Side-chain choices for a minibinder against UPF0303 protein MODMU_2144

The site on the bacterial UPF0303 protein MODMU_2144 posed a problem of mixed chemistry. Its helices and loops placed oily side chains beside charged and polar groups, and a binder covering such a surface has to compensate for the water it strips away. All structures here were computed models of target and binder, and the outcomes were predicted from them rather than measured.

Target sequence: MSDFPALAELAAEEAELQLTRFTNDDAWALGSALVARGQAEQLPIAVEVSRNSHQLFHAALTGATPDNDQWIARKARTVHRFGHSSLAVGQRFREMGTTFEEGSGLDPELYAAHGGGFPLLVRDVGPVGVVVVSGLPQVEDHRMVVAALRDLVAQQA

Starting minibinder, 87 residues: SEEERLKKAETLLGYGVKNIIKGFVEKGIEPNEESYKEGKKEVEKLLKEFAEFLGVSEEDLNLMLSLLEGLTFEKFKEKWEIVLKLP

Predicted complex (target, then binder):
């Protein structure tokens, strides 16, 4: 039994989580929701939202460290490189029979295919940015981002 | 470089073949002409799905498929024997 979501589930999340727009106000709403949950649950996380290369939100909660910022950058690079959530990229390699670290050929100091990064997908446009959480076990980082994006999508409906 | 591209293709192909053989072993399938033929088809499918999802170039995919086409039954059996020795 795999401890990771099946790739089909992860792909379905990306098809579901299509935004109608992504403004600076949307980035603030998304980041603030993640921070609010992190504070309420006392999670030692860092959060970042960017549109292209423009950072629109960054916060580090109690217990987060500078190392979390390096994880954010590595996850974000992977999302930008492959156009999928960082967990989905990792899962694709696992279902191939390897790992991202062994099979990608990419510098591990620059890329990580651990869960927590997710593309900001705008309907009929495609990816416009990335949201990343770092600080929890990777599937939990991923699920936290998905839940917040699901709420944002619902608010835009 | 071209040498790095070839080595990467060989590595990914190797993982794919090992993965398919592990699945056959778990099902009690033995290494023969039938499983070799089916195994190459399954590896080809796996490589194409991998390339589509991750945006691998047509050139790199074709390199992997060319290497798969060159996988002989004897080399397939060698990899099978290696899989049988894994814990």
């Amino acid at each position: 039994m795999s401890d990771f979501p099946a790739l089909a589930e992860l792909a379905a999340e990306e098809a579901e989580l299509q935004l109608t727009r992504f403004t600076n106000d949307d980035a603030w709403a998304l980041g603030s929701a993640l921070v609010a949950r992190g504070q309420a649950e006392q999670l030692p996380i860092a959060v970042e939202v960017s549109r292209n290369s423009h950072q629109l939100f960054h916060a580090a909660l109690t217990g987060a460290t500078p190392d979390n910022d390096q994880w954010i950058a590595r996850k974000a690079r992977t999302v930008h490189r492959f156009g999928h959530s960082s967990l989905a990229v990792g899962q694709r390699f696992r279902e191939m029979g390897t790992t991202f670290e062994e099979g990608s050929g990419l510098d591990p100091e620059l890329y990580a295919a651990h869960g927590g990064g997710f593309p900001l997908l705008v309907r009929d446009v495609g990816p416009v940015g990335v949201v990343v959480v770092s600080g929890l076990p990777q599937v939990e980082d991923h699920r936290m981002v998905v839940a917040a994006l699901r709420d944002l999508v619902a608010q835009q409906a | 470089s071209e040498e790095e591209r070839l080595k990467k293709a060989e590595t990914l192909l190797g993982y794919g073949v090992k993965n398919i053989i592990k699945g056959f072993v778990e099902k009690g399938i033995e290494p023969n002409e039938e499983s070799y033929k089916e195994g190459k088809k399954e590896v080809e499918k796996l490589l194409k799905e991998f390339a589509e999802f991750l945006g691998v170039s047509e050139e790199d995919l074709n390199l992997m498929l060319s290497l798969l086409e060159g996988l002989t039954f004897e080399k397939f059996k060698e990899k099978w024997e290696i899989v049988l020795k894994l814990p």

The first candidate carried T11K in binder helix 1. Thr11 had no assignable contacts because the starting design could not be placed reliably on the target. With this change, predicted affinity rose sharply. Lys11 hydrogen-bonded to the backbone of target Glu102, suggesting that the longer side chain reached a carbonyl that threonine could not. This design became the incumbent, the best so far and the base for further changes.

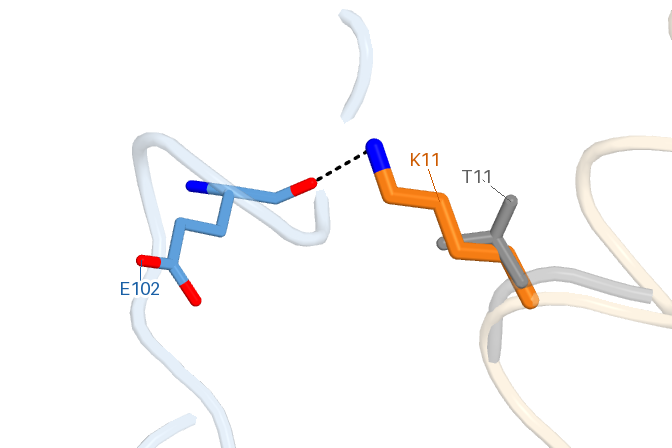
T11K near target Glu102, with the old side chain in gray, the new one in orange and target residues in blue. Only one of the repeated predictions is pictured each time, with dashes for its possible hydrogen bonds; the text goes by what most predictions agree on, which may be fewer bonds.

Next came F50K in binder helix 2, where Phe50 rested against target Arg92, Phe93 and Met96. Predicted binding was greatly diminished, and the change was dropped. No dependable bound arrangement remained. Lysine probably removed important nonpolar packing while bringing a positive charge close to Arg92.

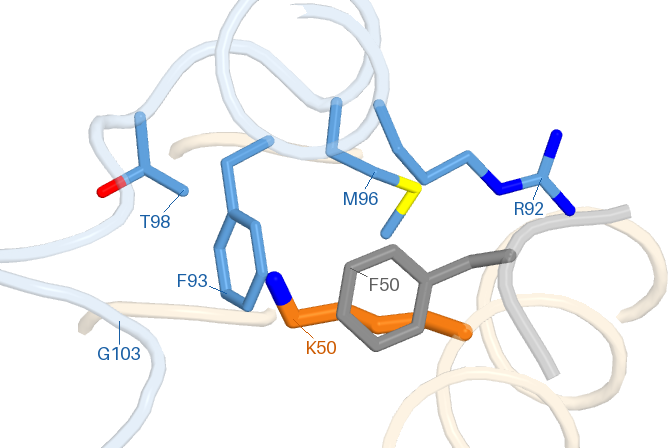
F50K with target Arg92, Phe93, Met96, Thr98 and Gly103.

G16Y replaced a helix 1 glycine that only grazed target Met96. Against the incumbent, it lowered predicted affinity severely. The candidate had no trustworthy placement, perhaps because a tyrosine ring could not fit where the helix approached the target.

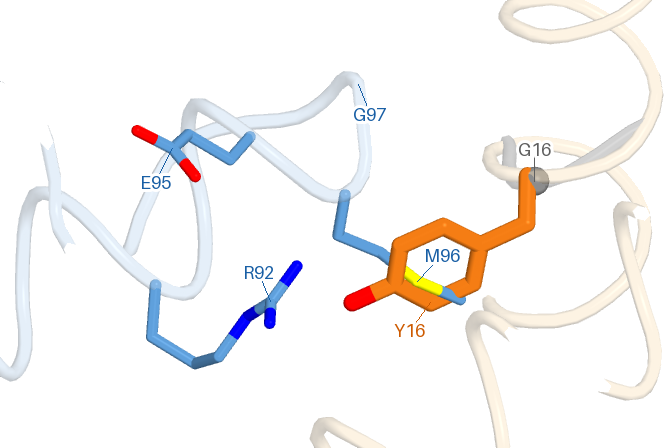
G16Y overlaid on the earlier design's pose, near target Arg92, Glu95, Met96 and Gly97.

L47V shortened binder Leu47, a helix 2 residue in marginal contact with target Met96. The variant kept roughly the same predicted affinity, and the incumbent stayed. Val47 brushed Met96 just as lightly, so the extra carbon of leucine apparently contributed little.

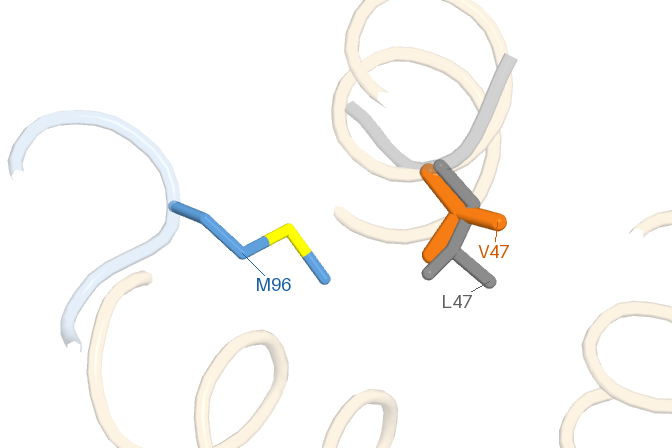
L47V beside target Met96.

L47F put an aromatic ring in place of the same leucine at the edge of target Met96. With this modification, predicted affinity fell. Phe47 did pack against Met96, so closer contact was no guarantee of a better design. The ring may have disturbed the binder's own packing.

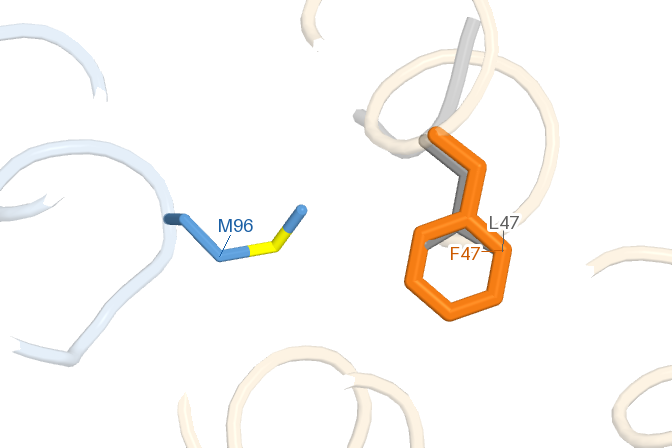
L47F beside target Met96.

F53R was examined in helix 2. Binder Phe53 lay against target Leu7, His84, Ala88 and Arg92, and its backbone hydrogen-bonded to His84. Modelled binding was much weakened, and the complex could no longer be predicted with confidence. A flexible cation was probably a poor substitute for the ring, especially beside Arg92.

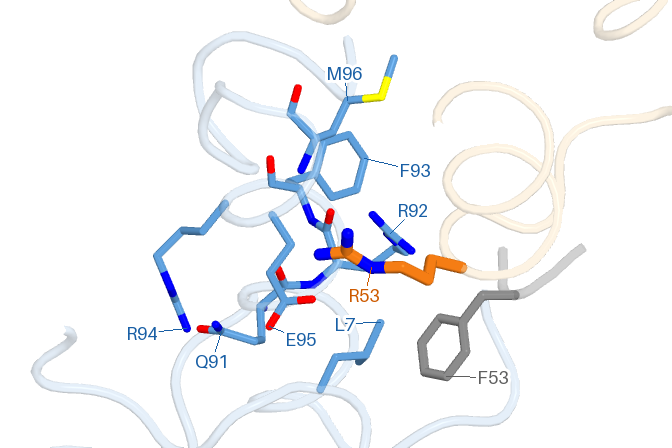
F53R overlaid on the earlier design's pose, with target Leu7 and Gln91 through Met96.

N19I altered helix 1, where Asn19 hydrogen-bonded to the backbone of target Glu95 and sat against Met96 and Gly97. Relative to the incumbent, it cut predicted affinity steeply, leaving no reliable binding mode. Isoleucine has no side-chain hydrogen-bond donor, so losing the link to Glu95 was a likely cause, though its branched shape could also have mattered.

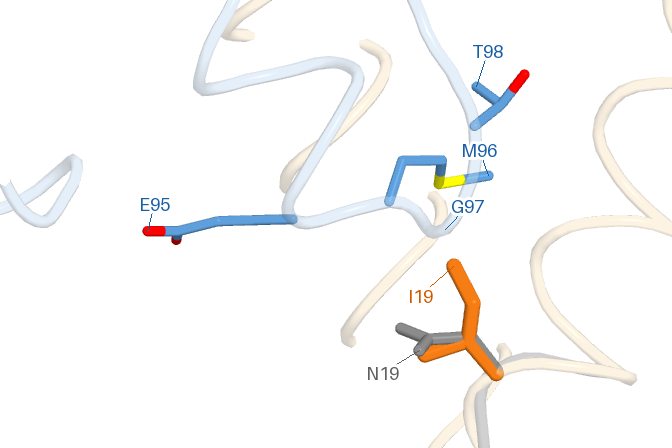
N19I overlaid on the earlier design's pose, with target Glu95 through Thr98.

K8H exchanged a helix 1 lysine that hydrogen-bonded to the backbone of target Ser104. This variant gained predicted affinity and became the incumbent, carrying K8H/T11K. His8 bonded to the backbone of target Gly103 instead. A shorter, less flexible side chain may have held such a bond at a lower entropic cost.

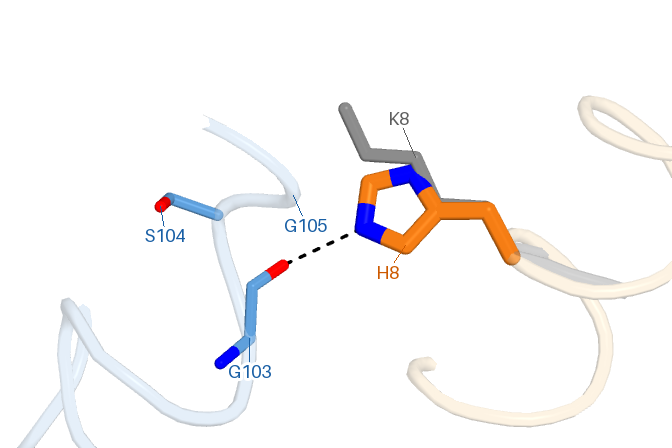
K8H with target Gly103, Ser104 and Gly105.

L47M returned to binder Leu47, which in this incumbent packed against target Met96. With methionine in place, computed affinity dropped. Met47 also lay against Met96, so the contacts did not explain the loss. Taken with the valine and phenylalanine results, it hinted at a preference for compact, branched aliphatic side chains.

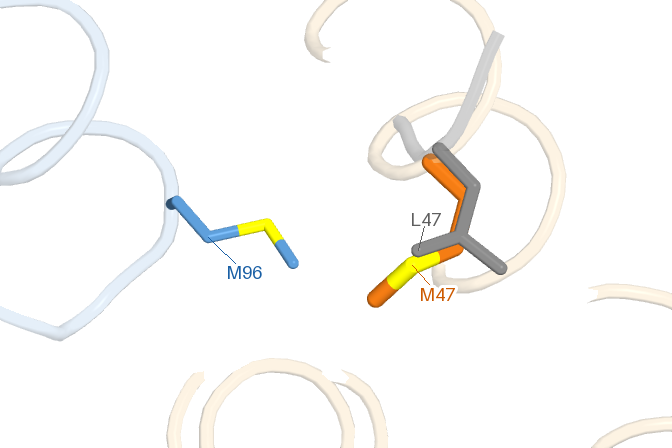
L47M beside target Met96.

The next candidate, G55N, changed a binder loop glycine that had no consistent contact with the target. Predicted binding was enhanced, making K8H/T11K/G55N the incumbent. Asn55 formed a hydrogen bond to the backbone of target Phe82, plausibly adding an anchor just beyond helix 2.

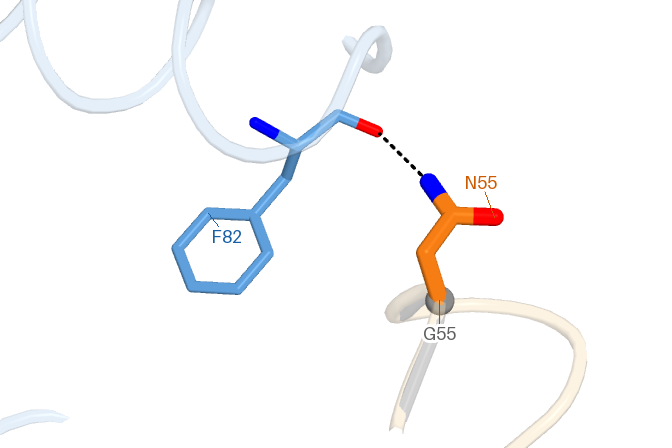
G55N beside target Phe82.

F53H put a smaller, polar ring where binder Phe53 met target Leu7, His84, Ala88 and Arg92. Compared with the incumbent, it lowered predicted affinity by a wide margin. His53 kept the backbone bond to His84 and the packing against Arg92 but lost the rest. New contacts from binder Leu47 to target Met96 and from binder Leu54 to target Val89 apparently could not make up for the missing nonpolar coverage.

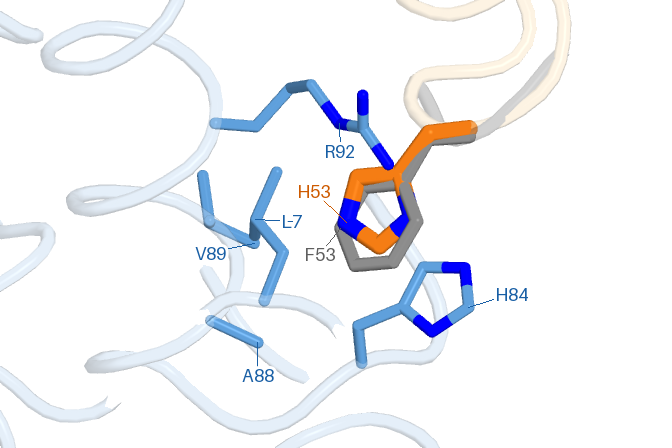
F53H with target Leu7, His84, Ala88, Val89 and Arg92.

F53Y added a hydroxyl to that same phenyl ring, amid target Leu7, His84, Ala88 and Arg92. The variant lost predicted affinity. Tyr53 nevertheless preserved all of the old contacts and made an additional hydrogen bond to His84. The contacts alone gave no explanation, although the hydroxyl may have been costly to desolvate or accommodate.

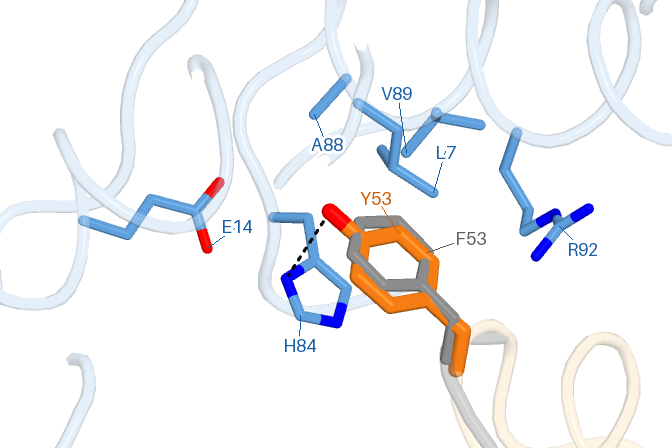
F53Y with target Leu7, Glu14, His84, Ala88, Val89 and Arg92.

Y15G removed the helix 1 side chain that leaned on target Thr98. With the binder trimmed this way, expected affinity declined. Gly15 only skimmed target Met96 and Gly97, and its neighbours rearranged. Binder His8 moved its hydrogen bond from the backbone of target Gly103 to that of Glu102 and packed against Gly105. Binder Lys11 traded its bond to Glu102 for simple packing, while binder Leu12 lost contact with Gly103. The tyrosine probably helped seat the helix, which glycine may also have destabilized.

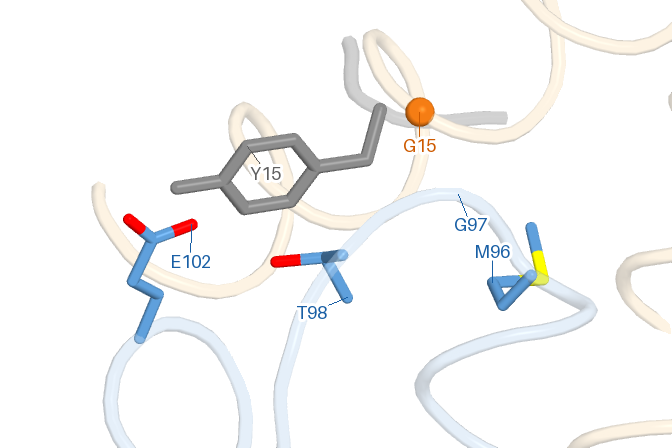
Y15G with target Met96, Gly97, Thr98 and Glu102.

L12I was tested where binder Leu12, in helix 1, covered target Gly103. Predicted binding was reduced. Ile12 still covered Gly103, leaving the cause unclear, though branching next to the backbone might have suited the helix less well.

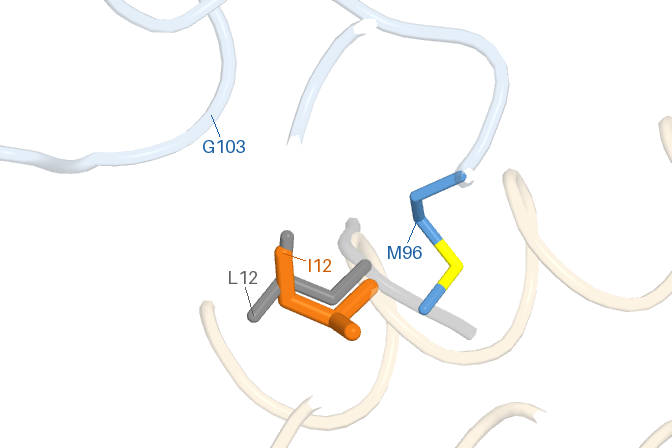
L12I with target Met96 and Gly103.

F53D introduced a short acid in place of binder Phe53, the ring contacting target Leu7, His84, Ala88 and Arg92. With the incumbent as the baseline, it lowered predicted affinity. Asp53 retained the backbone bond to His84 and the packing against Arg92, and it added a salt bridge to that arginine. The charge pair may have partly offset the lost packing on Leu7, His84 and Ala88, which would explain why aspartate cost less than histidine or arginine.

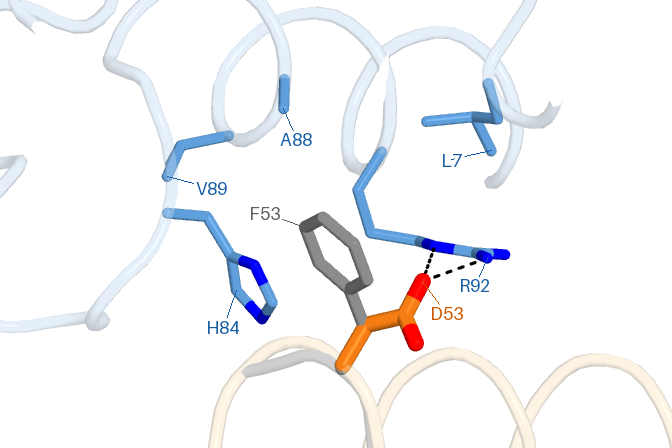
F53D with target Leu7, His84, Ala88, Val89 and Arg92.

The best design overall was K8H/T11K/G55N. It had a confidently modelled interface and was predicted to bind far better than the start.

Final sequence: SEEERLKHAEKLLGYGVKNIIKGFVEKGIEPNEESYKEGKKEVEKLLKEFAEFLNVSEEDLNLMLSLLEGLTFEKFKEKWEIVLKLP

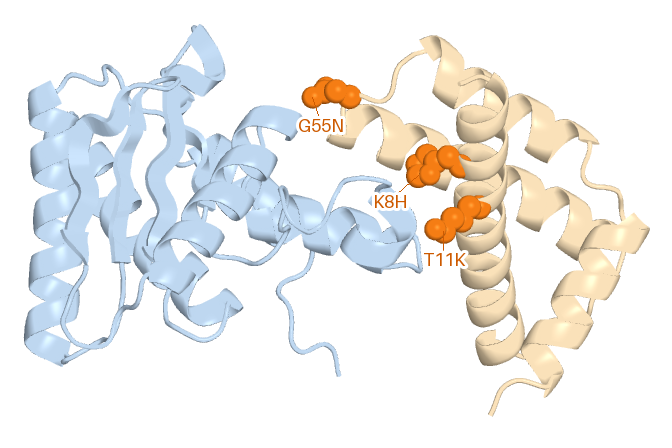
The whole final complex, with the target in pale blue, the binder in pale orange and the side chains that differ from the start as orange spheres.

For this target, the predictions favored a hydrophobic face on binder helix 2. Phe50 covered target Arg92, Phe93 and Met96, supported by binder Leu46 against Met96 and binder Leu54 against Phe82, Arg92 and Phe93. Binder Phe53 covered target Leu7, His84, Ala88 and Arg92, and it outranked every replacement tried.

Around that face, they favored polar side chains able to reach the target's backbone: binder His8 to Gly103, Lys11 to Glu102, Asn19 to Glu95 and Asn55 to Phe82. Helix 1 also did best with Leu12 against target Gly103, Tyr15 against target Thr98 and glycine at position 16. The things to avoid on the binder, by these predictions, were charge or added polarity in place of the two phenylalanines, a bulky ring at 16, isoleucine at 12 or 19, glycine at 15, and phenylalanine or methionine at 47.